# Side-chain swaps in a minibinder against an Mrr domain protein

Our target is a restriction endonuclease type IV Mrr domain-containing protein from an Armatimonadota bacterium.

Here is the target: MFDLAEGKDYRVVGEPTSVEDARALAQHDRDEFQKWAIGLIPRARPYQDKKGKDTGIDGVLFFKDDLKDPKRALIQVKSGRVSVKDIRDFRGVLEREGATLGLFVTLEPPTRDMVQEAAQAGGYTTPLGNLRIPRLQIRTVEALLGGEGFAIPSAALLMGVAQAERVAATSEQKALEM

And here is our starting binder: SDELEAIIEMLEEEIELMRPLIAEAEEDPSNPPEYIALMREVYKALKKLFKAYAKKLKKEKKKEKKKHQ

This is the structural model for those sequences.
């Protein structure tokens, strides 16, 4: 279901490809905007909607960065005015749910206080590769459309990075054949 | 459920990414044996979880089918 839109008389049908189209979608249908925005995040899915709005969770993403069970990141999407309270509330949701990471998507630019509040959520260190990841990450829709994604661990990618570091650093000294 | 499907999809993609990484790492003699062993352990863990979650999804769908009959 895709209609090509051009010129003055086009209607946005299907997926927005620009910030302006995203704003039009958010004004027209906030639920569809949220689903679309979550679709910008690889492997993310909209949260099951029995009580999604009341829980503060718009989407979920599963990842694996160790030899144990998968972990999850929670996703929240905002199209209107945002403030530091939104980040504080999202931190509370992460604590309540025991989620490993929080991914906050905003159509409007975050305030400096929001960025500082997100940083106060601290870091998460991956068991494989010891990579430090911000626990709460903020991205604008504009940044996501421009290809600036969230930092999400992946066991395969962590093994690739660990190989490069190991070869460069100490691996030749620690070759063990017992 | 949608969560089971999301986990299965993620595990499948991780497995597909790991396969060529292991093959290339095994071809490179500069890699220490313990690193190759770790890659294999990660790969085994991914496959084991994939099978376990795939089984859970199959059981869940079987229960839903009986519920509608």
């Amino acid at each position: 279901m895709f209609d090509l839109a051009e010129g003055k008389d086009y209607r946005v049908v299907g997926e927005p490809t620009s910030v302006e189209d995203a704003r039009a979608l958010a004004q027209h249908d906030r639920d569809e905007f949220q689903k679309w925005a979550i679709g910008l995040i690889p492997r993310a899915r909209p949260y099951q909607d029995k009580k999604g709005k009341d829980t503060g969770i718009d989407g979920v993403l599963f990842f694996k960065d160790d030899l144990k069970d998968p972990k999850r990141a929670l996703i929240q999407v905002k199209s209107g005015r945002v403030s530091v309270k939104d980040i504080r509330d999202f931190r509370g949701v992460l604590e309540r749910e025991g989620a490993t990471l929080g991914l906050f998507v905003t159509l409007e630019p975050p305030t400096r206080d929001m960025v500082q509040e997100a940083a106060q959520a601290g870091g998460y260190t991956t068991p494989l590769g010891n990579l430090r990841i911000p626990r709460l990450q903020i991205r604008t829709v504009e940044a996501l459309l421009g290809g600036e994604g969230f930092a999400i661990p992946s066991a395969a990618l962590l093994m690739g990075v660990a190989q490069a570091e190991r070869v460069a650093a100490t691996s030749e000294q620690k070759a063990l054949e017992m | 459920s949608d969560e089971l499907e999301a986990i299965i999809e993620m595990l499948e993609e991780e497995i597909e990414l790991m396969r060529p990484l292991i093959a290339e790492a095994e071809e490179d003699p500069s890699n220490p044996p313990e690193y190759i062993a770790l890659m294999r352990e990660v790969y085994k863990a991914l496959k084991k979880l994939f099978k376990a979650y795939a089984k859970k999804l199959k059981k869940e769908k079987k229960k839903e089918k009986k519920k509608h009959q």

Every structure and binding outcome we discuss is computed, not measured.

## D2S

We begin with D2S, at the start of the binder's helix 1. Its predicted effect on target engagement is negligible. Aspartate only grazes the target's R45, and serine does the same. The binder's Y35 also slips off target A162, at no apparent cost. The starting design remains our best so far, the incumbent.

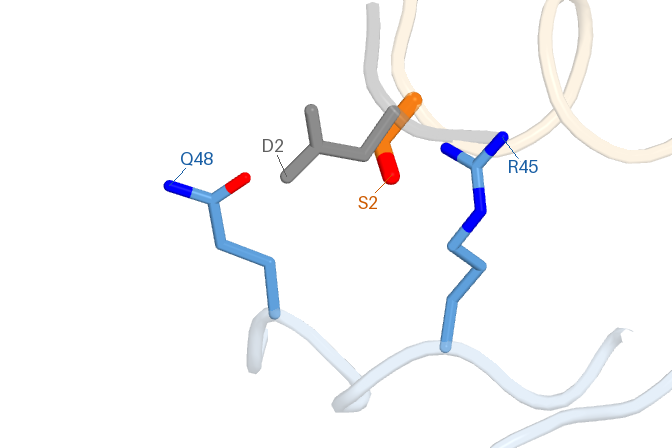
D2S near target R45 and Q48, with the old side chain in gray, the new one in orange and target residues in blue. Throughout, dashed lines are the polar contacts of just the one model drawn; the discussion ignores those that don't recur across predictions.

## Y35M

Y35M, in helix 2, is expected to leave binding about as it is. Tyrosine hydrogen-bonds to the backbone of target M159 and Q163 and rests against those residues, A162 and R166. Methionine merely brushes Q163 and R166. So a residue can look very busy and apparently contribute little. We keep the tyrosine.

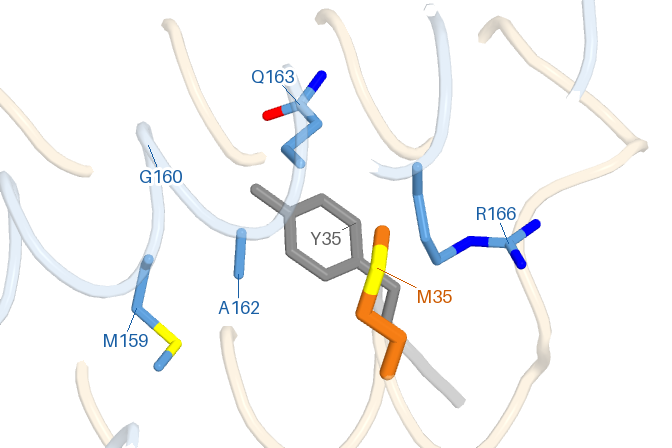
Y35M beside target M159, G160, A162, Q163 and R166.

## E14F

With E14F, in helix 1, the design ranks far below the incumbent in predicted binding. Glutamate forms a salt bridge with target R43 and hydrogen-bonds to S154 and the backbone of A155 and A156. With phenylalanine, the model cannot place the binder reliably, so we have no new contacts to inspect. Presumably a bulky ring unable to make those bonds suits this polar site poorly. The glutamate stays.

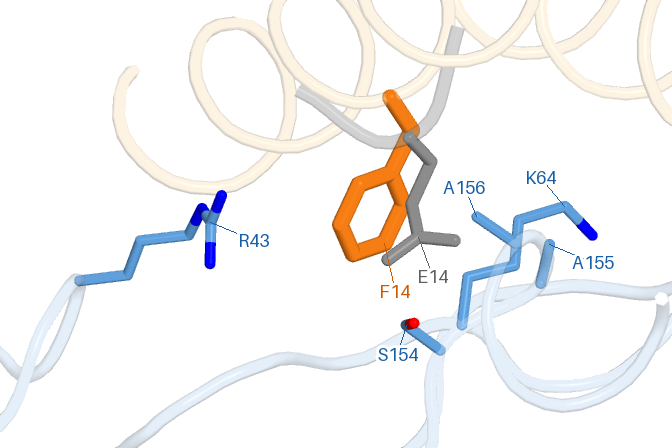
E14F with target R43, K64, S154, A155 and A156.

## A45S

With A45S, in helix 2, the binder is predicted to grip the target better. Alanine simply leans on L67 in a target loop. Serine keeps that contact and adds hydrogen bonds to target K64 and the L67 backbone. Elsewhere, binder L49 gains contact with target P70, while binder Y35 leaves target A162. The likely benefit is a small hydroxyl finding polar partners without needing much room. We carry A45S forward in the new incumbent.

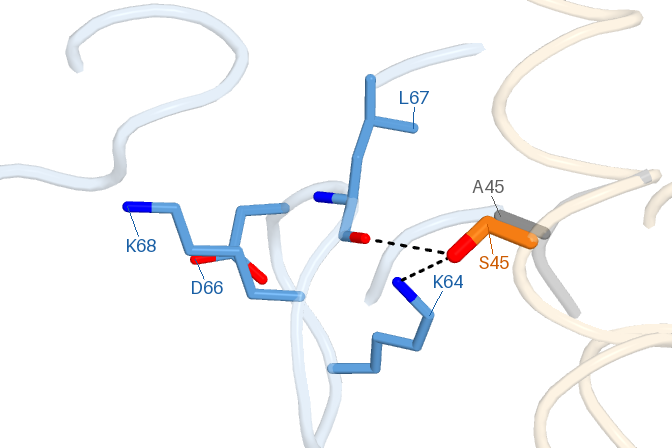
A45S next to target K64, D66, L67 and K68.

## I7M

The computed verdict on I7M, in helix 1, is essentially unchanged binding. Isoleucine sits against target F62, and the longer, flexible methionine reaches P70 as well. A few helix 2 contacts shift too, but touching more of the target brings no clear gain, and the incumbent stands.

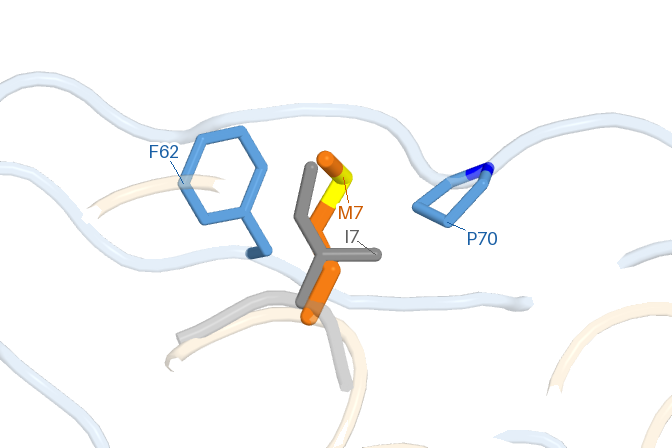
I7M alongside target F62 and P70.

## I7W

In this model, I7W appears to leave the binder far worse at binding the target. Like methionine, tryptophan keeps isoleucine's contact with target F62 and adds P70. Elsewhere, though, binder E5 loses its salt bridge to target R45, and binder E13 and L38 stop nestling against target R43 and M159, respectively. Perhaps the large, rigid ring disturbs how the binder seats itself. We drop this swap.

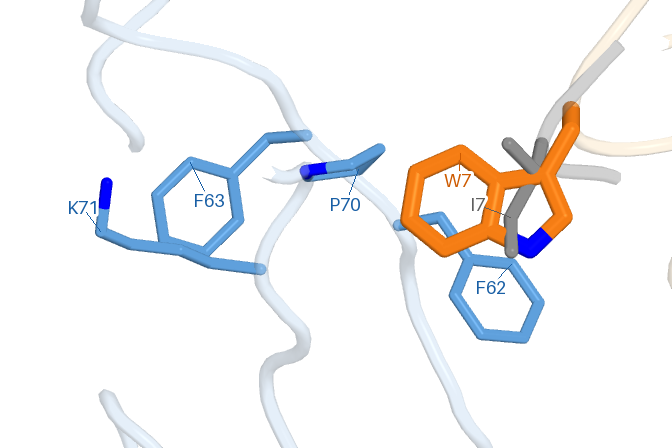
I7W among target F62, F63, P70 and K71.

## I7L

Now I7L, where modelled target engagement is comparable to the incumbent's. Leucine, the same size as isoleucine, also touches target F62 and adds P70. Notice that the bridge from binder E5 to target R45 disappears here too, so its loss alone is unlikely to explain the tryptophan result. Bulk remains the better guess. We stay with isoleucine.

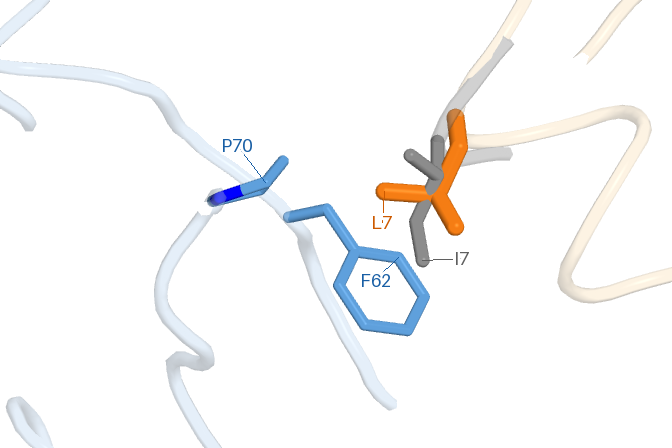
I7L with target F62 and P70.

## E14M

E14M is expected to weaken binding severely. Methionine lies against target K64, S154 and A155, but it gives up glutamate's salt bridge to R43 and the hydrogen bonds to the A155 and A156 backbone. Binder S45 also loses its bond to the target's L67 backbone, and binder E5 its bridge to target R45. Greasy contact seems a poor substitute for polar bonds here, and we keep the incumbent.

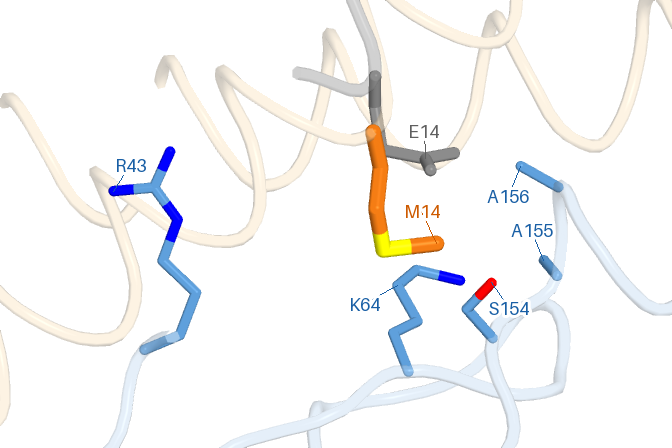
E14M near target R43, K64, S154, A155 and A156.

## L21A

With L21A, late in helix 1, the design likely ranks alongside the incumbent in predicted binding. Leucine touches target A156, whereas the short alanine makes no lasting contact with the target. Trimming a side chain is a useful way to learn its worth, and this one looks dispensable. With nothing gained, leucine stays.

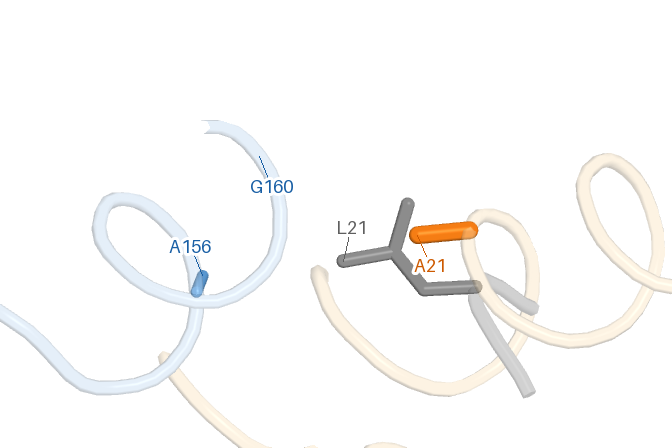
L21A beside target A156 and G160.

## L17D

With L17D, a turn earlier on that helix, the modelled binder grips the target worse. Leucine covers target A156, and aspartate trades that contact for a salt bridge with R43. A new salt bridge sounds attractive, but this arginine already pairs with the binder's E13 and E14. Another acid may crowd like charges together while uncovering a nonpolar patch. We leave this swap behind.

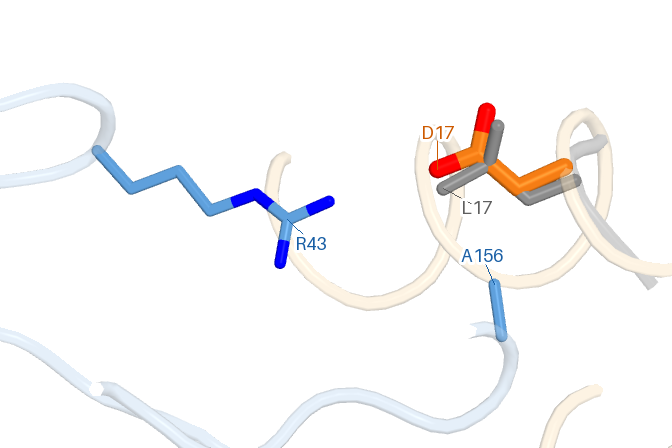
L17D with target R43 and A156.

## E14Q

The model's verdict on E14Q is roughly unchanged binding. Glutamine has glutamate's length without its charge. It loses the salt bridge to target R43, yet keeps the hydrogen bonds to the A155 and A156 backbone and also bonds to the K64 backbone. Set beside methionine, this suggests that backbone hydrogen bonding matters more here than charge, though the new bond may offer some compensation. The incumbent keeps its place.

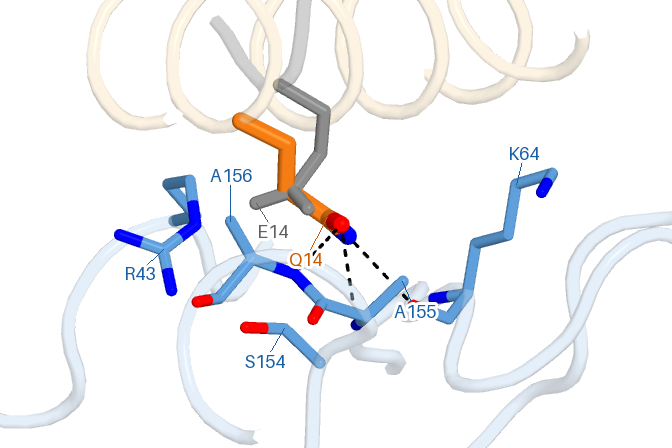
E14Q among target R43, K64, S154, A155 and A156.

## E14D

In this model, E14D appears to make the design a poorer binder. This step complements the previous one, because aspartate keeps the charge but is a carbon shorter. The salt bridge to target R43 survives, and the bonds to the A155 and A156 backbone vanish. Binder M10 and L17 also lose touch with target R43 and A156, respectively. We can infer that position 14 needs a polar group with enough reach, so we retain glutamate.

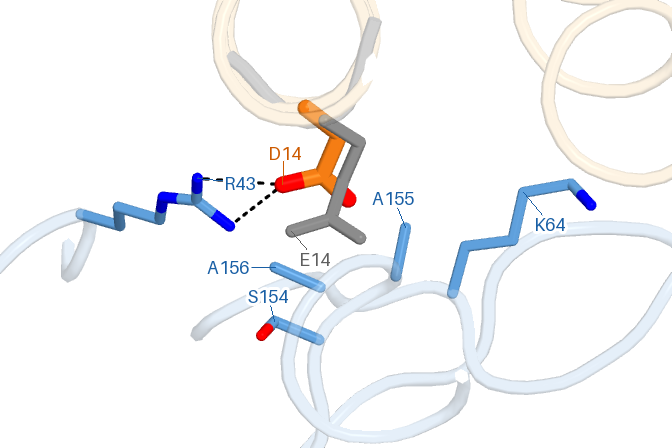
E14D alongside target R43, K64, S154, A155 and A156.

## E13K

Next door in helix 1, the predicted effect of E13K is reduced target engagement. Glutamate forms a salt bridge with target R43. Lysine still lies against that arginine, but now positive faces positive, and binder M10 and E14 no longer fit snugly against it. Turning attraction into repulsion is the probable cause, and we discard the swap.

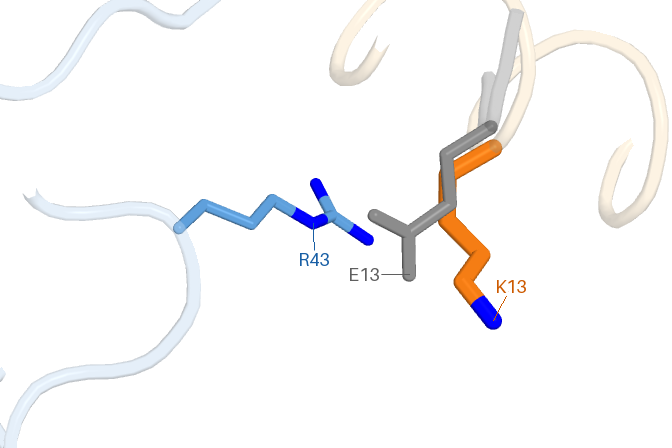
E13K next to target R43.

## I7N

I7N is expected to leave binding much as it is. Asparagine is polar, yet it preserves isoleucine's contact with target F62 and picks up P70, just as leucine and methionine do. Position 7 therefore seems to care less about greasiness than about size, with tryptophan the outlier. The incumbent is unchanged.

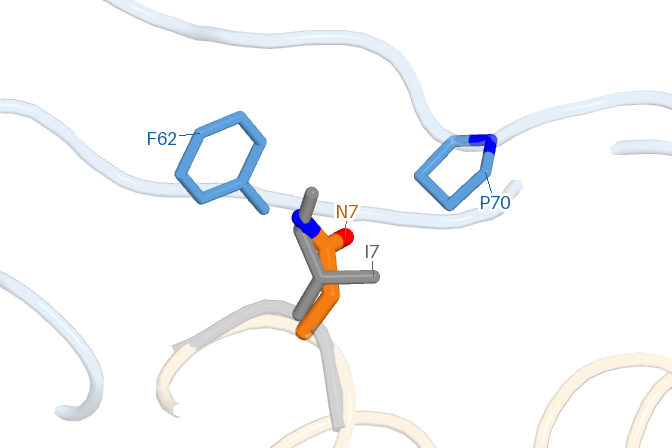
I7N near target F62 and P70.

## L46H

With L46H, in helix 2, the design likely ranks above the incumbent in computed binding. Leucine and histidine both rest against target K64, and histidine shows no new hydrogen bond. The changes are farther away. Binder I22 meets target M159 and binder Y35 regains target A162, while binder L38's contact and Y35's backbone bond with M159 are lost. Binder E13 also sits less closely against target R43.

A polar ring may suit a lysine's neighborhood, but these contacts do not really explain the gain. L46H joins A45S in the incumbent.

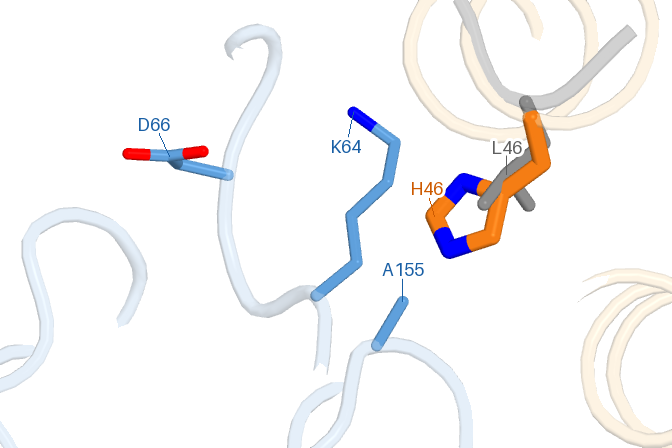
L46H beside target K64, D66 and A155.

## S45W

With S45W, the binder is predicted to grip the target far less well. Tryptophan still touches target L67, but serine's hydrogen bonds to K64 and the L67 backbone are gone. Alanine lacks those bonds too, so a drop this large hints that the ring also crowds the target loop. We hold on to serine.

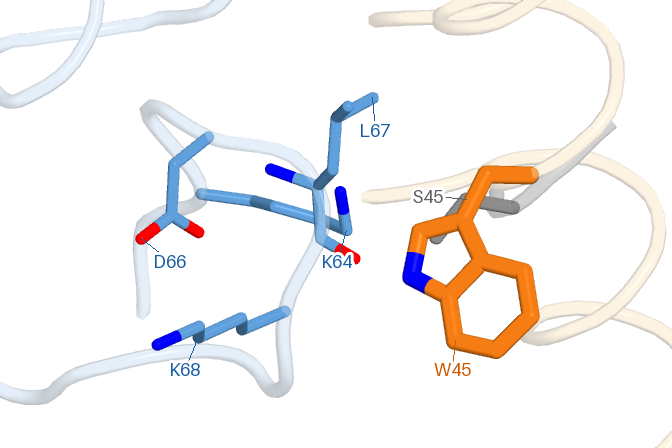
S45W with target K64, D66, L67 and K68.

## A45S+L46H, and what this target wants

Our best design overall is A45S+L46H. It is predicted to bind far better than the starting design, and its interface is modelled with confidence.

Here is its sequence: SDELEAIIEMLEEEIELMRPLIAEAEEDPSNPPEYIALMREVYKSHKKLFKAYAKKLKKEKKKEKKKHQ

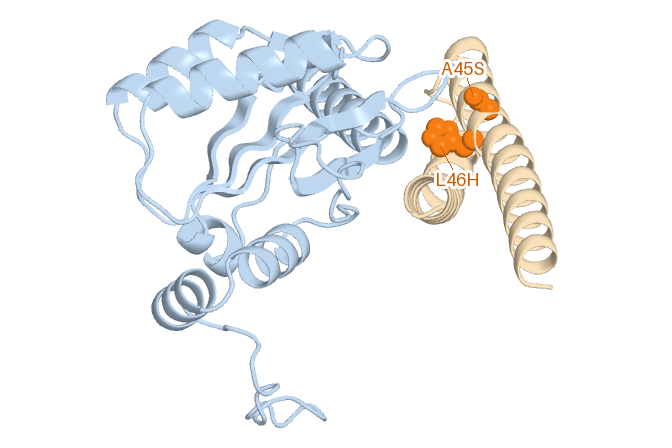
The whole final complex, with the target in pale blue, the binder in pale orange and the A45S+L46H side chains as orange spheres.

So what do the predictions favor? On the binder's helix 1, they favor glutamate or glutamine at position 14, long and polar enough to hydrogen-bond to the target backbone at A155 and A156. They prefer glutamate to lysine at 13, facing target R43, and leucine to aspartate at 17, over target A156. On helix 2, they favor a small hydrogen-bonding serine at 45, against the target's K64 and L67, and histidine over leucine at 46, for reasons that remain unclear.

Around those positions, binder M10 lies against target R43, F62, F63, K64 and P70, binder E5 and E9 pair with target R45, and binder M18, M39 and V42 meet target M159. No step alters these residues, so their importance is untested. Binder positions 2, 21 and 35 tolerate the swaps we have seen, and position 7 accepts moderate-sized side chains, polar or not.

The predictions steer us away from tryptophan at 7 or 45, a short or nonpolar side chain at 14, a positive charge at 13 and an acid at 17. Above all, they favor polar side chains that reach the target's backbone without crowding it.